# Shaping a minibinder for a bacterial dihydroorotate dehydrogenase

The target is a protein annotated as dihydroorotate dehydrogenase, from the Hyphomicrobiales, and the sequence here may cover just one domain.

Target sequence: MTLIFKIVPRTMWQEAVDAGVFKGAPIDLTDGFIHFSTAQQVRETAAKHFSGQTDLLLAAFDAETLGEALIWEPSRGGALFPHLYDDLRPGDAIWVRELPLSDKGTHVFPELDG

The site is largely made of loops, including target residues K23, G24, G32, F33 and Y85 through D87. A helical stretch adds L29, T30 and D31, and I71 and E73 sit on a strand. The binder is an 88-residue miniprotein that meets this surface with two helices.

Starting binder: MKKKKLSKLELKLEKLRFIRKLRKAHRKTLKENYDPNDYEALASYSSNFRAEVRFRLRTGDLKKLKKLIKKHMPKKDLKPFKKVFKKQ

Co-folded model of the target and the binder:
Amino acid sequence: MTLIFKIVPRTMWQEAVDAGVFKGAPIDLTDGFIHFSTAQQVRETAAKHFSGQTDLLLAAFDAETLGEALIWEPSRGGALFPHLYDDLRPGDAIWVRELPLSDKGTHVFPELDG
Amino acid sequence: MKKKKLSKLELKLEKLRFIRKLRKAHRKTLKENYDPNDYEALASYSSNFRAEVRFRLRTGDLKKLKKLIKKHMPKKDLKPFKKVFKKQ
């Protein structure tokens, strides 16, 4: 099992749960795919794109469950990032956990190993 | 030699280049033709775009994609896609 991660505001995630589908955050809509990060990438994602934000969730997905719609593409720094060319089912999440902001202004990550 | 069969790596790279061209056209369409504050319209268009990318990757039928886009999109929305379709 290869876990990939989505950082998402709680309210946005709850709306997706209620609807049974997550169609993307604003940046996902603009870019034309749903952004994910690997365990090695997600802390930098938080620092670059979610700095200072509170009430965030970290949702873990099994990359194999997402199938052929998940395309690994070069992005930040030339590294391969997982991009989903599909809507996302919140019920497919392996887990969803809090991603709190510490007193030092960085997010505190849970165990990323499944 | 007219046309040699692409290796798995070469085919993957060509697919990535094709997707990148489609995403450039997608971003241009959104910038020119959609209200950035109308989340529902953006979400609907983006979901359709992602479905078309999946269809292209599964079937490789770029010709049908071009027809569907031309038939159902306003001319202003097609402008960013013309380069992608011309080179395919």

Each round mutates the best design so far, the baseline, and is compared with it. All structures and binding changes here come from computer prediction, and none has been measured.

## Round 1: F49→S + R54→K

Carrying F49→S + R54→K, the binder is predicted to be much weaker than the baseline. Both positions lie on helix 2. F49 rests against target G32, while R54 packs on target A69, Y85 and D86, hydrogen-bonds to the Y85 backbone and forms a salt bridge with D86. Serine gives up the aromatic ring, and lysine keeps the charge but offers fewer hydrogen-bond donors. The variant has no reliable docked position, and either loss could be responsible.

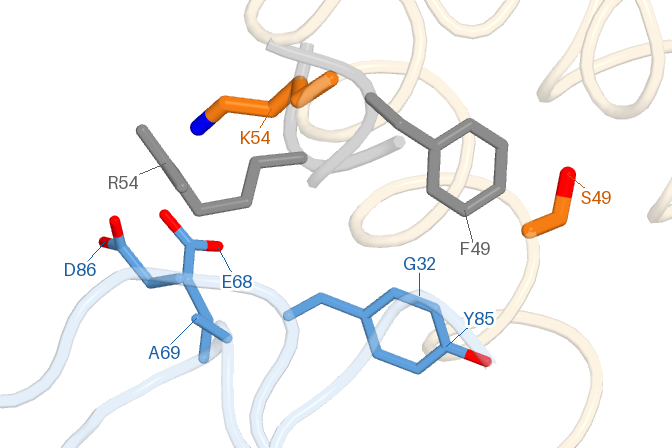
R54→K and F49→S near target G32, Y85 and D86, with old side chains in gray, new ones in orange and target residues in blue. Only one of the repeated predictions is pictured each time, with dashes for its possible hydrogen bonds; some don't hold up in repeat predictions, and the text doesn't count them.

## Round 2: R23→N + F49→Q + R50→V

Incorporating R23→N + F49→Q + R50→V is expected to reduce affinity sharply. On helix 1, the binder's R23 pairs with target E73 and hydrogen-bonds to Y85. On helix 2, R50 pairs with target D87 and hydrogen-bonds to the backbone of K23 and D86. Both arginines also lie against target F33 and Y85. Their short, neutral replacements can form neither salt bridge, and the ring at 49 goes too. No convincing complex emerges.

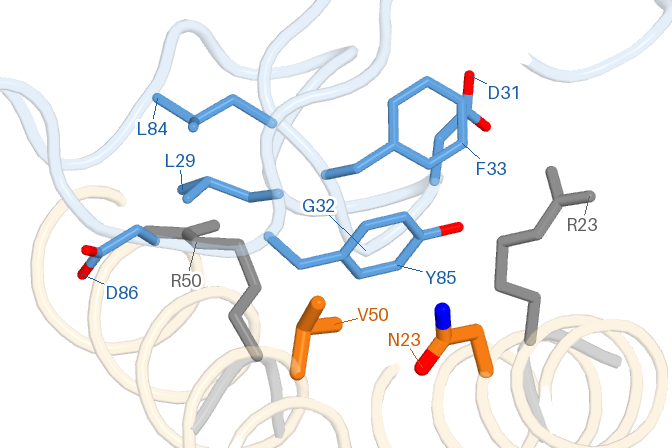
R50→V and R23→N, overlaid on the earlier pose, near target G32, F33, Y85 and D86.

## Round 3: Y39→Q

The modelled effect of Y39→Q on binding is unfavorable. Y39, on helix 2, hydrogen-bonds to the backbone of target G24 and packs against L29. Glutamine only grazes target P26 and L29. It can form hydrogen bonds in principle, but it seems to lack the reach and broad face that let tyrosine do both jobs.

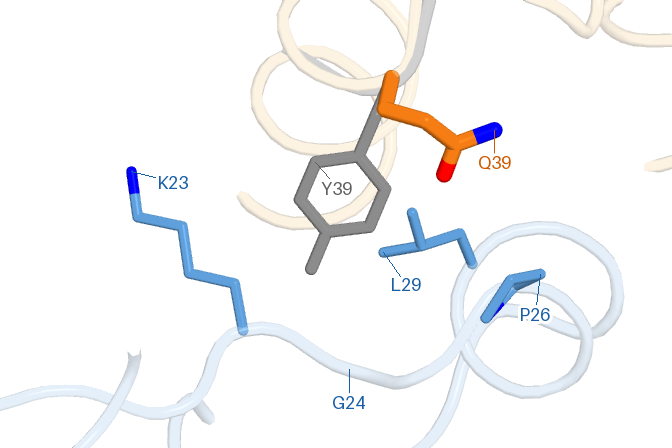
Y39→Q beside target G24, P26 and L29.

## Round 4: R20→N + V53→T

With R20→N + V53→T, predicted binding goes down steeply. R20, on helix 1, only brushes target P74, whereas V53, on helix 2, packs against target Y85. Threonine is about the size of valine but swaps a methyl for a hydroxyl, which may be costly against an aromatic ring. The variant finds no dependable pose, and a contribution from position 20 can't be excluded.

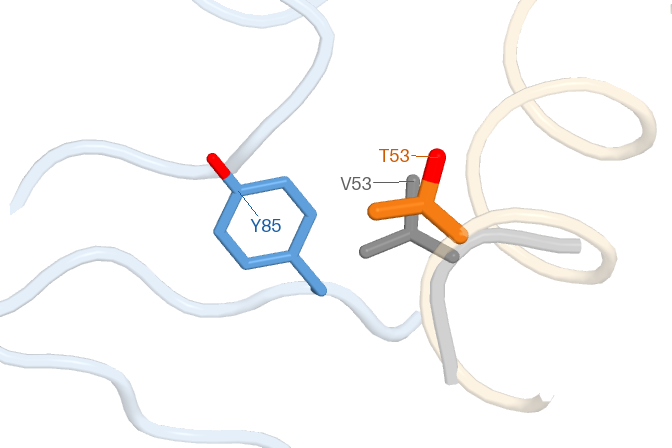
V53→T next to target Y85.

## Round 5: S46→A

Carrying S46→A, the binder is predicted to be stronger than the baseline. S46, on helix 2, packs on target L29 and hydrogen-bonds to its backbone. Alanine keeps the packing and drops the hydrogen bond. Elsewhere, binder I19 gains contact with target I71 and R50 with target I34, while L57 loses contact with I71.

Alanine favors helices more than serine does and is a natural neighbor for leucine, which plausibly outweighs the lost bond. This variant becomes the baseline.

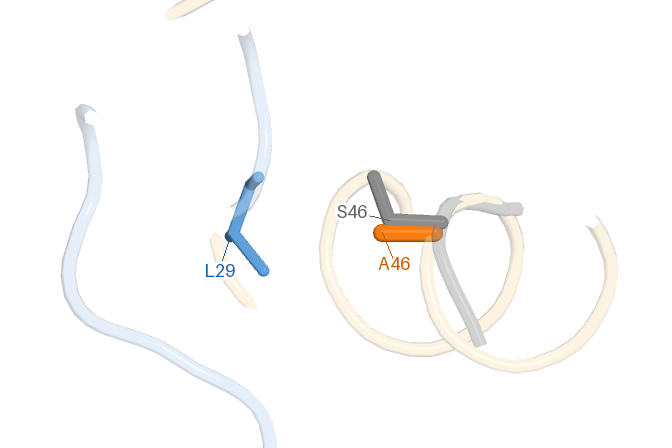
S46→A against target L29.

## Round 6: F49→M + V53→L

Incorporating F49→M + V53→L is expected to cut affinity heavily, and the binder no longer docks convincingly. Both replacements are hydrophobic, so greasiness alone is apparently not enough. Glycine has no side chain, and target G32 may suit the flat ring of F49 better than a flexible methionine. Leucine may also crowd target Y85 where valine fits. The two effects can't be separated here.

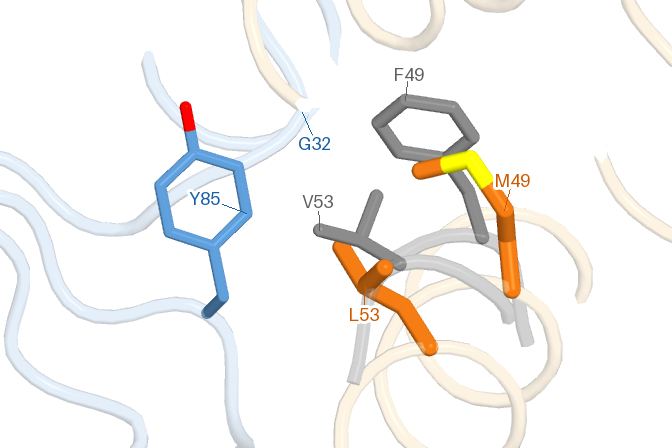
V53→L and F49→M near target G32 and Y85.

## Round 7: R27→K + R50→K

The predicted effect of R27→K + R50→K is favorable. On helix 1, K27 preserves the salt bridge to target D31 and adds packing against it. K50 retains the bridge to target D87, the hydrogen bonds to the K23 and D86 backbone, and the packing on G32, F33, Y85 and D86, losing only I34.

Both sites keep a positive charge facing an aspartate. The closer fit at D31 may explain the gain, though neither mutation is tested alone. Both lysines join the baseline.

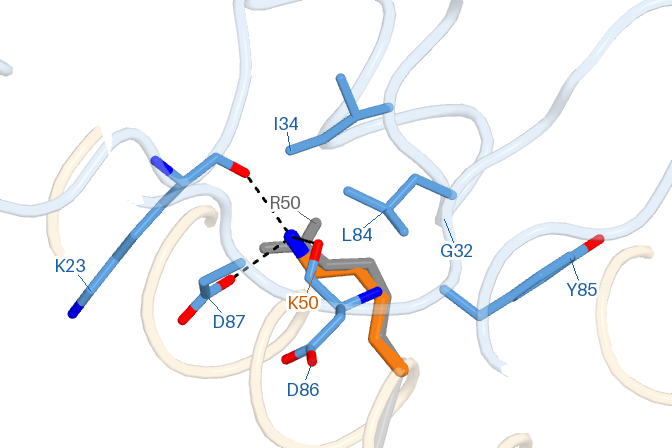
R50→K among target K23, G32, I34, Y85, D86 and D87.

## Round 8: A43→L + R54→Q

With A43→L + R54→Q, modelled binding falls a long way, leaving no trustworthy pose. A43, on helix 2, sits against target K23 and L29, where leucine may be too bulky. Glutamine at 54 cannot replace the salt bridge to target D86. This echoes the loss of R54 in round 1, but each time a second mutation clouds the reading.

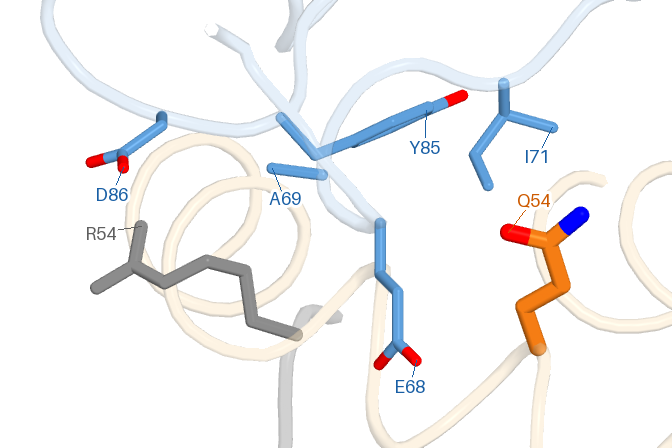
R54→Q, overlaid on the earlier pose, near target A69, Y85 and D86.

## Round 9: K8→P + H26→Y + R56→L

Carrying K8→P + H26→Y + R56→L, the binder is expected to bind more tightly than the baseline. Only position 26, on helix 1, makes steady contact with the target. Histidine there hydrogen-bonds to the backbone of target L29 and T30 and packs on G32. Tyrosine gives up the T30 bond, keeps the rest and adds packing on D31.

The larger ring may cover this stretch better, but positions 8 and 56 could also act through the binder's own fold. All three mutations carry forward.

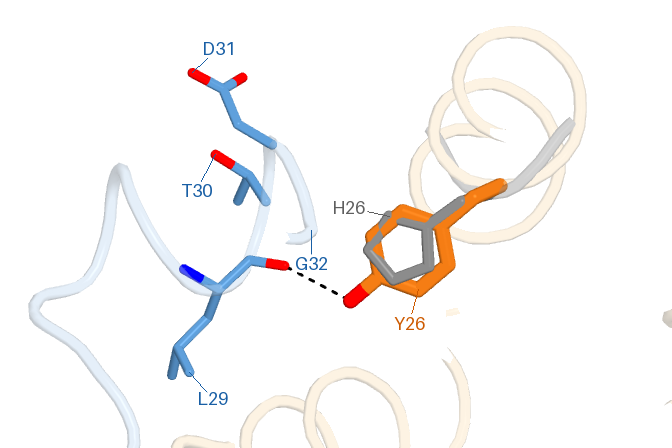
H26→Y beside target L29, T30, D31 and G32.

## Round 10: Y26→H + S47→N

Incorporating Y26→H + S47→N is predicted to reduce affinity. Histidine recovers its bond to target T30 and loses the packing on D31. On helix 2, S47 hydrogen-bonds to target D87, which asparagine hardly reaches. Binder R23 also switches its hydrogen bond from target Y85 to H83, and K27 picks up contact with target T30. The result fits a preference for Y26, but losing the serine's bond could explain it equally well.

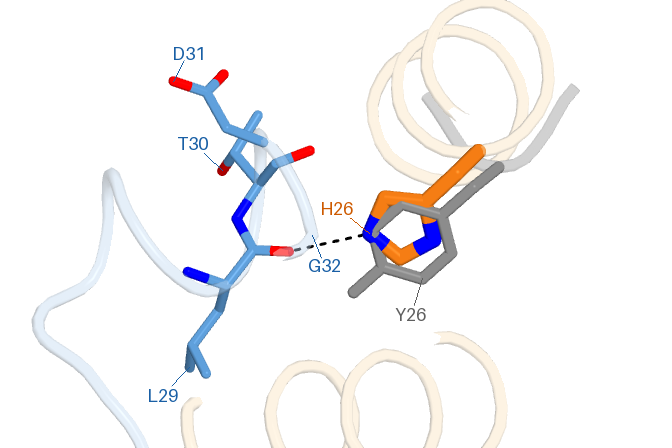
Y26→H beside target L29, T30, D31 and G32.

## Round 11: R23→Y + Y26→H

The computed effect of R23→Y + Y26→H is strongly unfavorable, with no credible complex. Tyrosine at 23 could in principle pack against target F33 and Y85, but it cannot form arginine's salt bridge to E73. Several designs dock with H26, so suspicion falls mainly on the loss of R23.

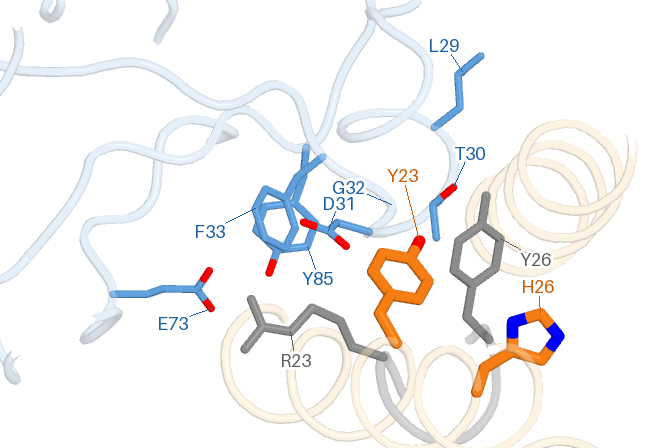
R23→Y and Y26→H near target D31, G32, F33, E73 and Y85.

## Round 12: K3→F + K12→Y + Y39→E

With K3→F + K12→Y + Y39→E, predicted binding drops severely and docking becomes uncertain. Binder K3, in a loop, and K12, on helix 1, have no lasting target contacts. Y39→E removes the ring that spans target G24 and L29 and puts a negative charge near that leucine. Round 3 makes this the likeliest cause, although the two new aromatics may contribute.

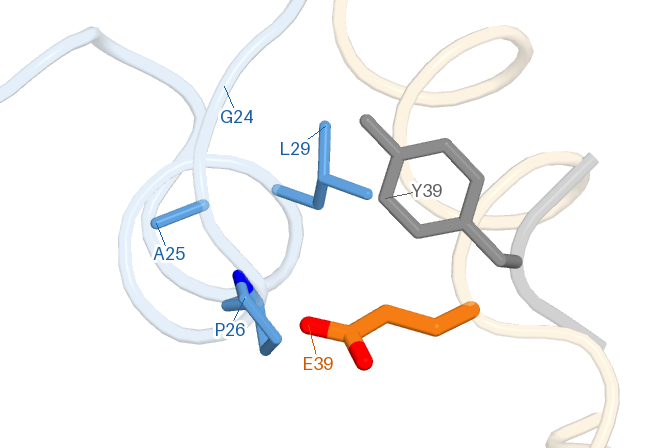
Y39→E, overlaid on the earlier pose, near target G24, P26 and L29.

## Round 13: R23→M + K50→F + V53→A

Carrying R23→M + K50→F + V53→A, the binder is predicted to be far weaker than the baseline. All three original residues pack on target Y85. The replacements remove the charges that pair with target E73 and D87 and shrink the side chain at 53. No reliable pose remains, suggesting that nonpolar groups can't stand in for this mix of packing and charge.

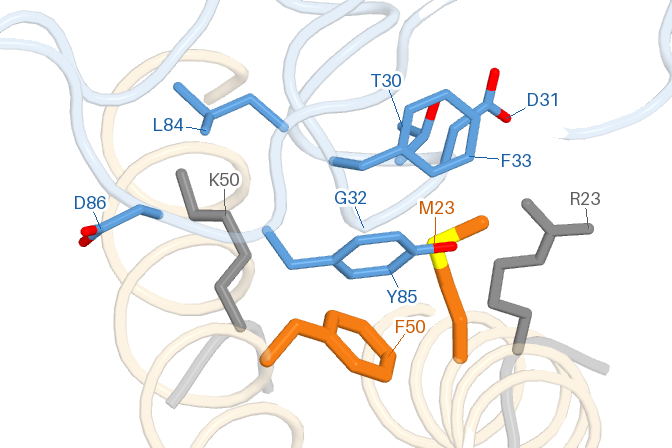
K50→F and R23→M, overlaid on the earlier pose, near target G32, F33, Y85 and D86.

## Round 14: K50→E

Incorporating K50→E is expected to lower affinity drastically. This single mutation is enough to leave the binder without a well-defined pose. Lysine pairs with target D87 and donates a hydrogen bond to the K23 backbone. Glutamate can do neither, and its charge is probably repelled by target D86 and D87.

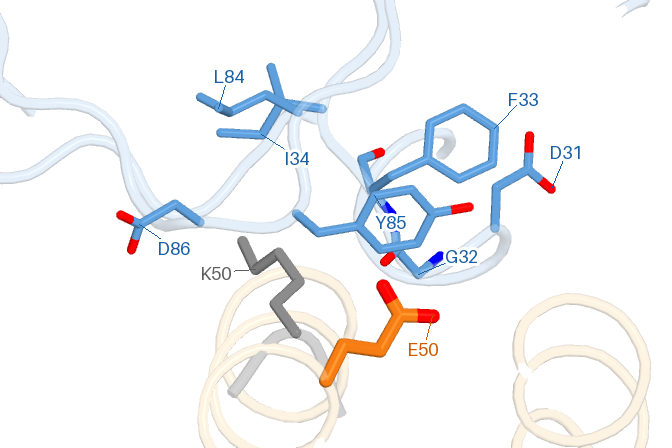
K50→E, overlaid on the earlier pose, near target G32, F33, Y85 and D86.

## Round 15: L42→A + K50→W

The modelled effect of L42→A + K50→W is heavily unfavorable, and the complex is not confidently placed. L42, on helix 2, packs on target L29, and alanine offers much less surface for that. Tryptophan at 50 puts a rigid, neutral ring where a slender cation reaches target D87. Either could hurt.

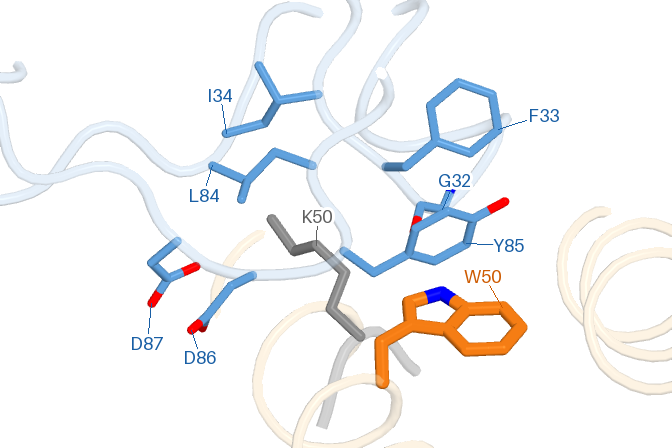
K50→W among target G32, F33, Y85, D86 and D87.

## Round 16: F49→E + K50→D

With F49→E + K50→D, computed binding goes down sharply, again with no dependable pose. The ring over target G32 and the salt bridge to D87 are traded for two acids facing an already acidic loop. Repulsion is a likely cause, in line with round 14.

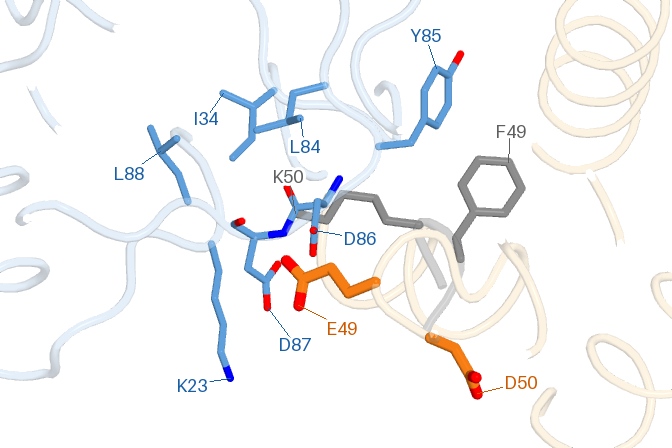
K50→D and F49→E, overlaid on the earlier pose, near target K23, Y85, D86 and D87.

## What the target wants

The best design comes from round 9 and carries K8→P + H26→Y + R27→K + S46→A + R50→K + R56→L. It has a confidently modelled interface and is predicted to bind far better than the starting binder.

Final binder: MKKKKLSPLELKLEKLRFIRKLRKAYKKTLKENYDPNDYEALASYASNFKAEVRFLLRTGDLKKLKKLIKKHMPKKDLKPFKKVFKKQ

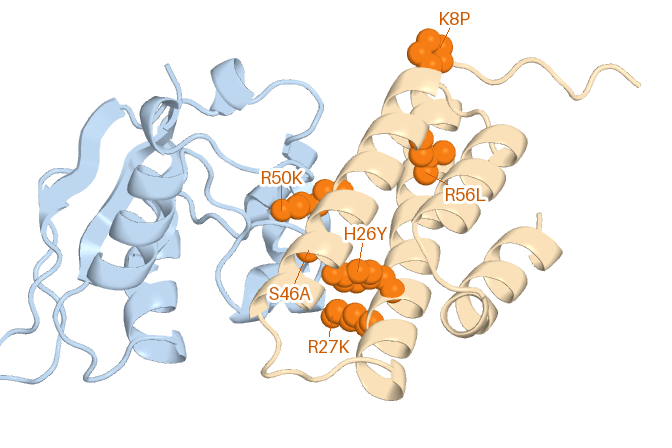
The final complex, with the target in pale blue, the binder in pale orange and side chains that differ from the start as orange spheres.

The predictions favor long, positive side chains opposite the target's acids: binder R23 at E73, K27 at D31, R54 at D86 and K50 at D87. The evidence is clearest at position 50, where arginine and lysine both dock well and glutamate alone undoes the modelled complex.

Around target L29, they favor binder Y39 for packing and a nearby backbone hydrogen bond, with nonpolar L42, A43 and A46 alongside. Single mutations support tyrosine over glutamine at 39 and alanine over serine at 46. The best design also lays the rings of Y26 and F49 over target G32, fits V53 against Y85 and uses S47 to hydrogen-bond to D87, though these preferences rest on combined mutations.

Above all, the predictions argue against an acid at binder position 50 and against giving up the ring at 39. More tentatively, they discourage neutral residues at 23, 50 and 54 and extra bulk at 43. Even mild-looking swaps at 49, 53 and 54 deserve caution, since every variant that alters one of them is predicted to bind far more weakly.